The surface this binder covers is mostly helical: a stretch of leucines, isoleucines and aromatic rings, bordered by arginines, lysines and a few acidic side chains. It belongs to a DUF3368 domain-containing protein from Candidatus Thermoplasmatota. All structures and binding outcomes described here are computed predictions rather than measurements.

Target sequence: MLKVVSNSSPLIHLAKIKKLDLLKDIFGRIFIPKAVYDESVVEGFKEANEIKKSEWIIVKEIKNEDLKKALSIYLDDGEAEAITLAIEEKADLILLDDYDAREVARKYGLNITGVIGILLKAKYMEKIRRVKPYLEKLREAGFWINDDLFLKILREIKE

Starting minibinder, 65 residues: MRELEKFSKRQRKFLLIYLMVEVIENGDDEDGEEELDQMDFDNFELSDLSDKVADMMYKLAKIWF

Co-folded model of the target and the binder:
């Protein structure tokens, strides 16, 4: 079983498109640091209760506060804690969507995926039949996808 | 290279699509992006892959399969 740590962005965006459970279907369970939990369940977020009730999302506190503080110079708190936790736990995979956060995680040797990768795996596992409608819903919800990448994905998966 | 031979055509295609997305999103591997853009994901030989792309595919295969 993979040890997976996630940032807020994959949780929030999958919840907005009503596909948070894809993470359970693919990974069984995931770990998030406290900062990510707090960001994901802020007052006013409609999908906060779906995240709260997901017992397969395990909250863990980081131990290396100095590393987190150093990373917070460049990254937000959720990203800094997620990368710190992934290093501490020797995670097999970290879920990150932000370009700057991905760059930092790569320098620490972490394996990375994001929301698009999750949708592609879900289609491969036949948990969803098509990716295109969900990519469109993500863009409507504010998730940025380069137009050229959007078209390349759809061409290769025949959608 | 030989390690990729154990994966099915469907698995190899998934890995290439996934890798294409990752290389484009990371934006710091222009050679990898160009190689993948020129490739036919339905009709390629494993021997056509550069060592770098083959290695990245294998790392992804260990995660996903």
């Amino acid at each position: 079983m993979l040890k997976v740590v996630s940032n807020s962005s994959p949780l929030i965006h999958l919840a907005k498109i009503k596909k948070l459970d894809l993470l359970k279907d693919i990974f069984g369970r995931i770990f998030i640091p406290k900062a990510v939990y707090d960001e994901s369940v802020v007052e006013g977020f409609k999908e906060a209760n779906e995240i709260k009730k997901s017992e397969w999302i395990i909250v863990k506190e980081i131990k290396n506060e100095d590393l987190k503080k150093a990373l917070s110079i460049y990254l937000d708190d959720g990203e800094a804690e997620a990368i710190t936790l992934a290093i501490e736990e020797k995670a097999d995979l970290i879920l990150l969507d932000d370009y700057d956060a991905r760059e930092v995680a790569r320098k620490y040797g972490l394996n990375i995926t994001g929301v698009i990768g999750i949708l592609l795996k879900a289609k491969y596992m036949e948990k969803i039949r098509r990716v295109k409608p969900y990519l469109e819903k993500l863009r409507e919800a504010g998730f940025w996808i380069n137009d050229d990448l959007f078209l390349k994905i759809l061409r290769e998966i025949k959608e | 290279m030989r390690e990729l031979e154990k994966f099915s055509k469907r698995q190899r295609k998934f890995l290439l699509i996934y890798l294409m997305v990752e290389v484009i999103e990371n934006g710091d591997d222009e050679d990898g992006e160009e190689e993948l853009d020129q490739m036919d994901f339905d009709n390629f030989e494993l021997s056509d892959l550069s060592d770098k792309v083959a290695d990245m595919m294998y790392k992804l295969a260990k995660i996903w399969f």

The binder lays its first helix across this surface, with F14, I17, M20 and V21 meeting nonpolar target residues that include I116, L120 and I153. Near its C-terminus, W64 rests among the target's F27, L93, T113 and K121. Each variant is built on the running best, initially the starting design, and its substitutions are carried forward only if predicted binding improves.

We begin with the M56R variant, whose predicted binding is stronger than that of the starting design. Position 56 lies in the binder's third helix, and neither methionine nor arginine keeps steady contact with the target. Elsewhere, binder E22 loses its salt bridge to target R102. The contacts do not explain the gain, but M56R is carried forward.

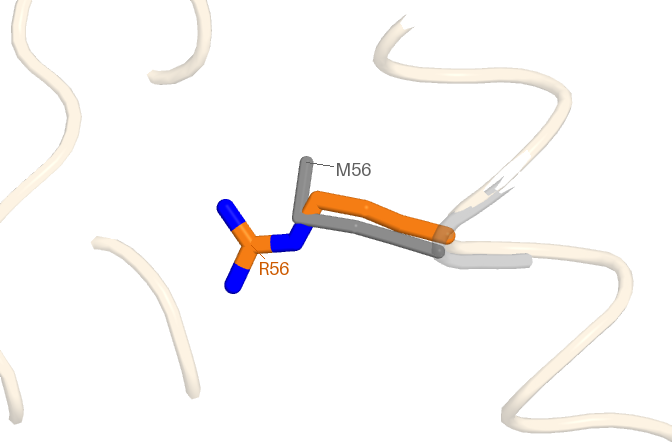
Close-up of M56R, with the old side chain in gray and the new in orange; target residues, blue in close-ups, are too distant to appear here. Here and below, any dashes link polar atoms that lie close in one sampled model; some don't hold up in repeat predictions, and the text doesn't count them.

For F65L, the predicted outcome is a binder on par with the running best. The binder's terminal residue leans against target Y124 as either phenylalanine or leucine, which suggests that this contact does not need an aromatic partner. F65 stays.

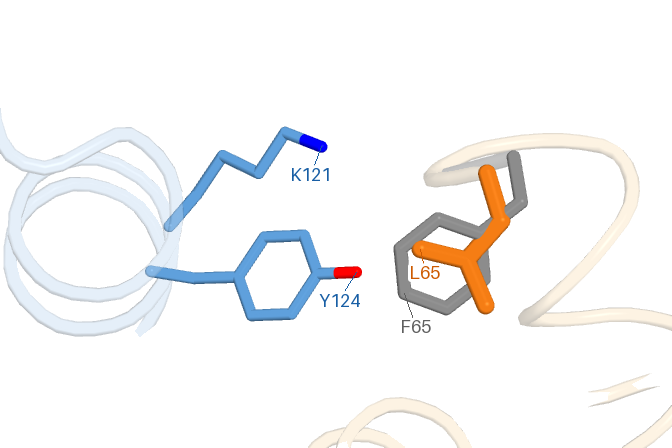
F65L beside target K121 and Y124.

M39I/Y58E is predicted to make the binder more potent at binding the target. Neither position, 39 in a loop or 58 in the third helix, has a lasting target contact before or after. Elsewhere, binder Q11 settles against target Y124, and binder I17 loses touch with target I157. Binder E33 gains a salt bridge to target K152 but also approaches the like-charged D148. The benefit may be indirect, and it cannot be assigned to either substitution alone. Both join the running best.

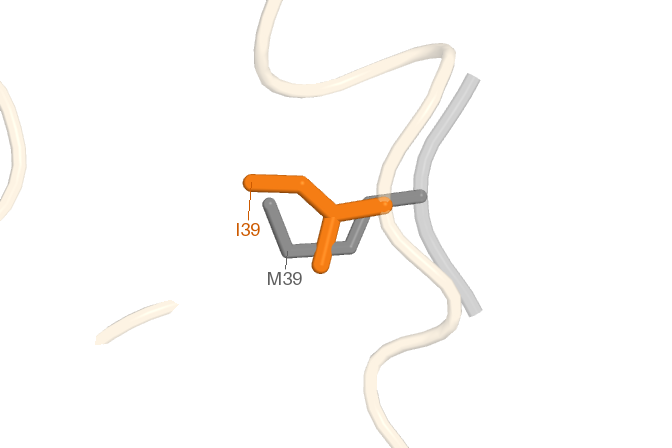
M39I, with no target residue near enough to draw.

Next comes Q11E, whose modelled binding is level with that of the running best. Glutamine at this first-helix position lies against target Y124, whereas glutamate only grazes it. That contact seems to contribute little, and Q11 is retained.

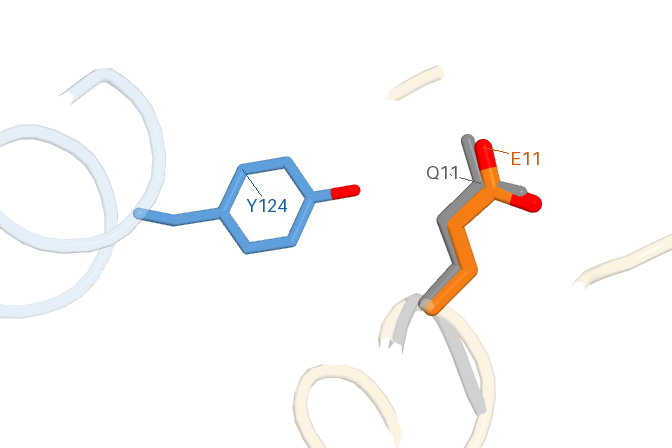
Q11E beside target Y124.

For F14M, the prediction is a binder about as tight as the running best. In the first helix, phenylalanine touches target L120, K121 and Y124, and methionine keeps L120 and Y124. Binder Y18 meanwhile gives up its hydrogen bond to target T113 to contact K121 and bond to its backbone. A flexible nonpolar side chain, perhaps helped by this adjustment, appears able to stand in for the ring. F14 stays.

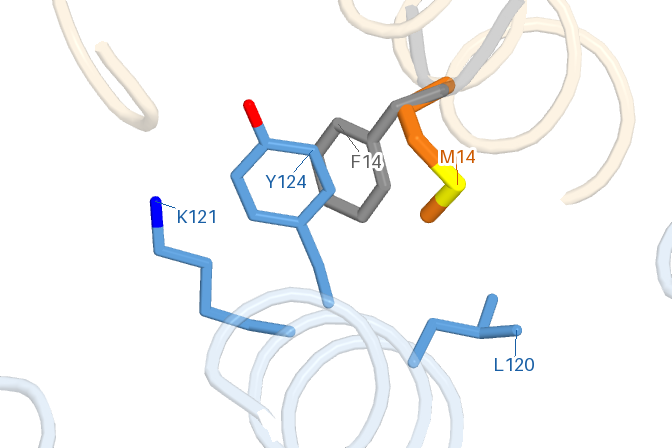
F14M with target L120, K121 and Y124.

F65L, now in the background containing M39I/Y58E, leaves the binder neither more nor less potent in prediction. Leucine again takes over the contact with target Y124. Binder I17 and V21 gain contacts with target I157 and L120 respectively, while binder Q11 parts from Y124. The substitution is not kept.

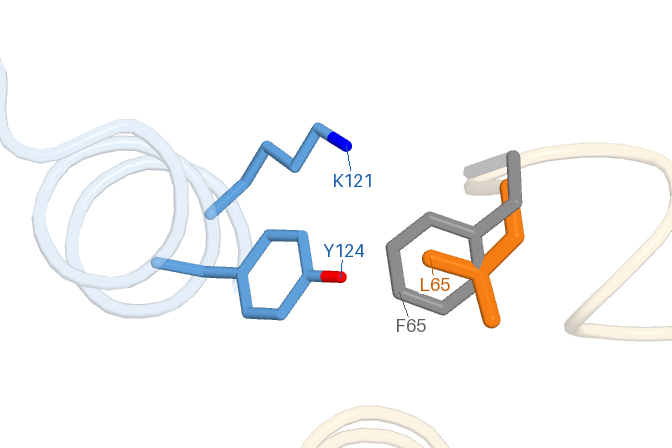
F65L with target K121 and Y124.

The N26D variant has predicted binding comparable to that of the running best. Asparagine, late in the first helix, rests against target R106 and hydrogen-bonds to it. Aspartate stays against R106 and forms salt bridges with both it and target R102. Charged groups must shed some water to pair, a cost that may cancel the attraction here. N26 remains.

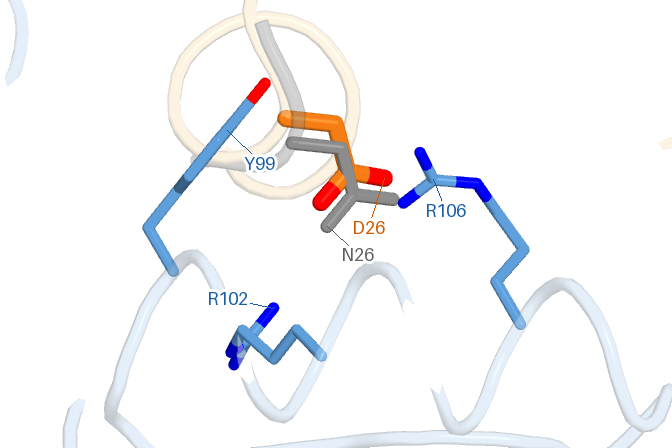
N26D with target Y99, R102 and R106.

For E25I, the computed outcome is a binder on par with the running best. This first-helix glutamate lies along target R102 and L149 and forms a salt bridge with the arginine. Isoleucine keeps both contacts without the charge, and binder E22 picks up a salt bridge to R102, which may compensate. E25 stays.

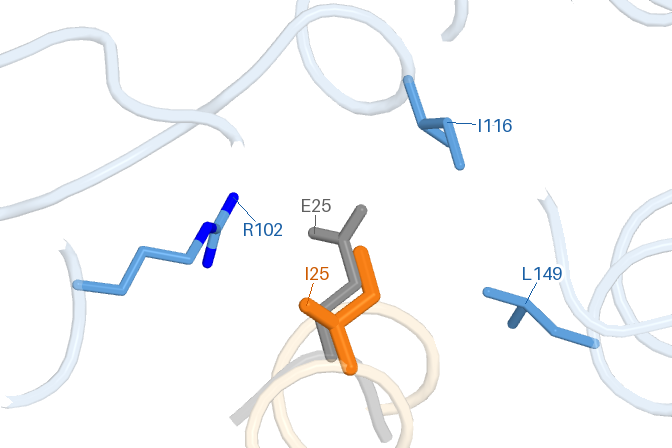
E25I with target R102, I116 and L149.

Y18M is expected to make the binder more potent. Tyrosine, in the first helix, covers target G117 and L120 and hydrogen-bonds to T113 and the G117 backbone. Methionine keeps the contacts with G117 and L120 and makes neither bond. Elsewhere, binder R10 adds a hydrogen bond to target Y124 as binder Q11 withdraws from it. Glycine leaves a shallow hollow on a helix, and a flexible nonpolar chain may fit there more comfortably than a rigid ring with a hydroxyl to satisfy. Y18M is carried forward.

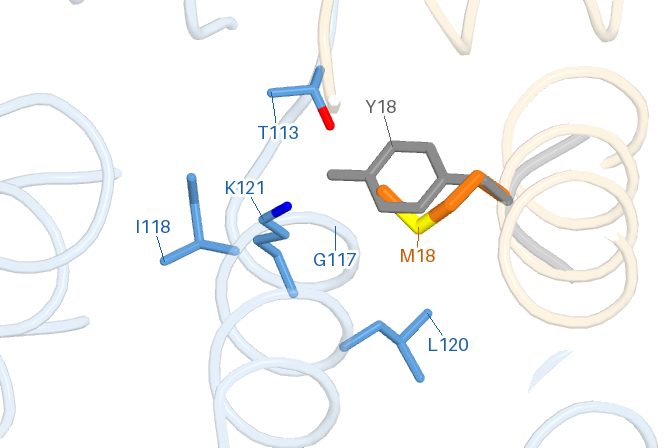
Y18M among target T113, G117, I118, L120 and K121.

Turning to R10T, predicted binding is about equal to that of the running best. The first-helix arginine lies against target Y124 and hydrogen-bonds to its side chain and backbone, while the shorter threonine scarcely reaches it. Binder N26 gains a hydrogen bond to target R102. Either the arginine's bonds are worth little or their loss is offset. R10 is retained.

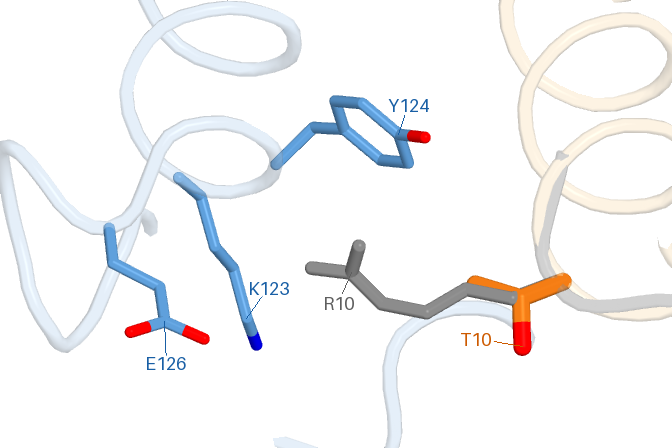
R10T with target K123, Y124 and E126.

For F41Y, the modelled outcome is a binder about as tight as the running best. Either ring at this loop position sits against target E156, and the added hydroxyl finds no hydrogen-bonding partner on the target. F41 stays.

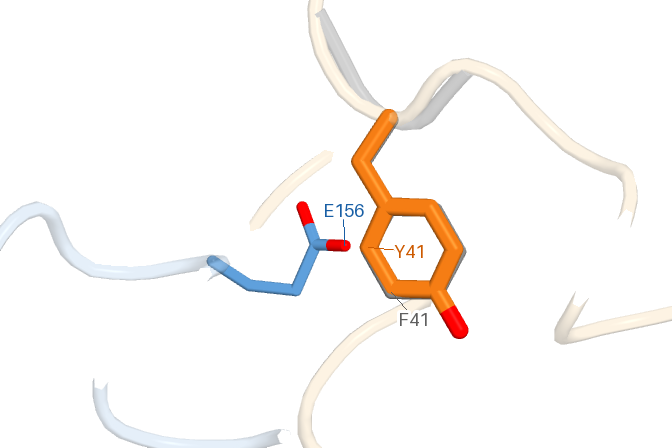
F41Y beside target E156.

F41K leaves the binder's predicted potency essentially unchanged. Lysine preserves the loop's contact with target E156 and adds a salt bridge to it. As with N26D, a complementary charge brings no clear advantage, possibly because water competes for both partners. It is not kept.

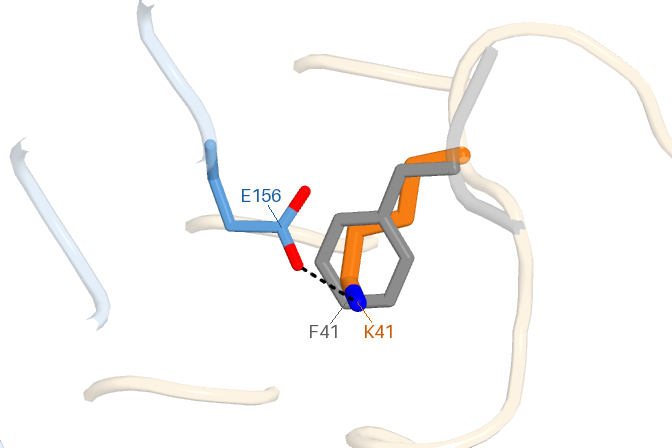
F41K beside target E156.

F65L is assessed with Y18M present, and its predicted binding is on par with that of the running best. Leucine still meets target Y124. Binder W64 gains a contact with target L93, and binder R10 loses its hydrogen bond to the Y124 side chain. The terminus thus tolerates leucine in several backgrounds, and F65 remains.

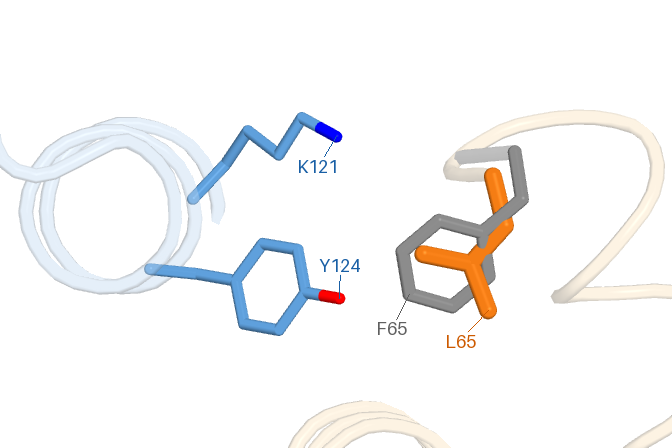
F65L near target K121 and Y124.

For R10Y/I24R, the prediction is a binder level with the running best. Both positions are in the first helix. Tyrosine at 10 stays against target Y124 without arginine's hydrogen bonds. Arginine at 24 touches target L149 as isoleucine does, presumably through the nonpolar part of its chain. Binder E25 loses contact with L149, binder N26 bonds to target R102, and binder E33 is no longer close to target D148. Neither substitution is kept.

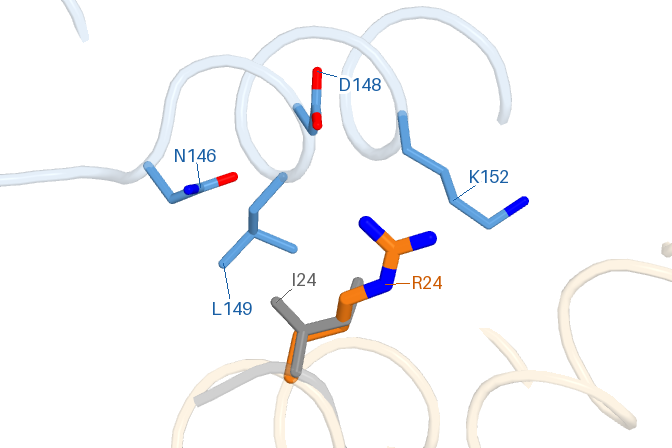
I24R with target N146, D148, L149 and K152.

R10E/N26D is predicted to make the binder neither more nor less potent. Glutamate at 10 keeps contact with target Y124 but loses the hydrogen bonds, and aspartate at 26 again trades a hydrogen bond for salt bridges to target R102 and R106. A loss and a gain could be cancelling, although the earlier single substitutions suggest that both positions are simply tolerant. The running best is unchanged.

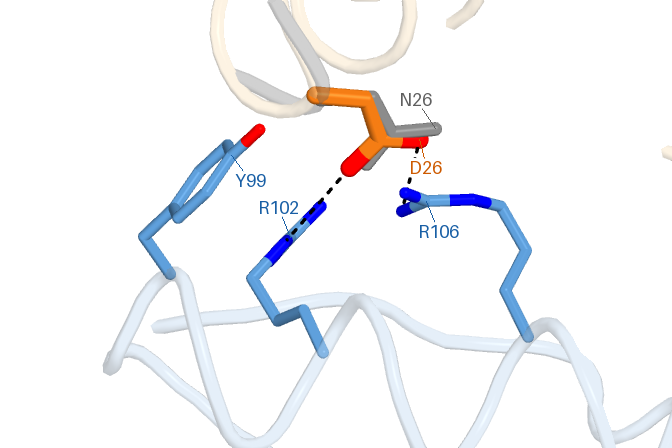
N26D near target Y99, R102 and R106.

The I17K/W64K variant has predicted binding far weaker than that of the running best. In the first helix, I17 lies against target L120 and E156, whereas lysine meets I157 instead. In the third helix, W64 nestles against target F27, T113 and K121, with a hydrogen bond from its backbone to K121. Lysine loses all of this and only brushes target L2. Other contacts shift too: binder K13 loses its bond to the target's E156 backbone, and binder F65 reaches target T113. Placing charges on largely nonpolar surface probably explains the drop, though the share due to each substitution is unknown. Both are discarded.

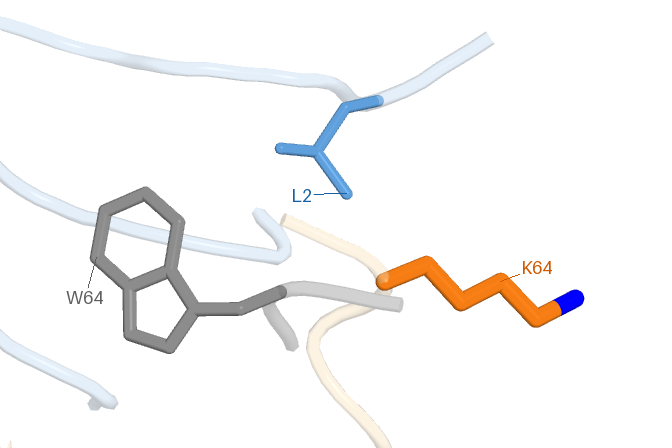
W64K near target L2, with the old binder overlaid on the new pose.

The best design overall carries Y18M/M39I/M56R/Y58E. It is predicted to bind far better than the starting design, and its interface is modelled with confidence.

Final sequence: MRELEKFSKRQRKFLLIMLMVEVIENGDDEDGEEELDQIDFDNFELSDLSDKVADRMEKLAKIWF

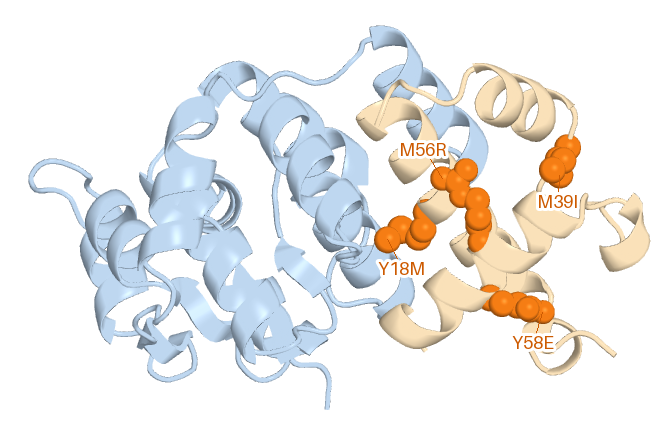
The whole final complex, with the target in pale blue, the binder in pale orange and side chains that differ from the start as orange spheres.

The predictions favor a binder that covers this target's nonpolar center with nonpolar side chains. On the first helix, F14, I17, M18, M20 and V21 span a target surface running from Y124 through L120, G117 and I116 to L149 and I153. Methionine is preferred to tyrosine at binder position 18 and does about as well as phenylalanine at 14. From the third helix, I63 meets target L93, and the large ring of W64 covers F27, T113 and K121. The change to avoid is lysine at 17 and 64 together.

Around this center, the favored design pairs binder E25, D28, D37 and D42 with target R102, R106, K152 and K158 respectively, although isoleucine also serves at 25. Extra salt bridges from binder positions 26 and 41 bring no clear predicted gain, and positions 10, 11, 24 and 65 tolerate the alternatives tried. The predictions also favor arginine at 56 and the combination of isoleucine at 39 with glutamate at 58, so binder positions with no steady target contact deserve attention too.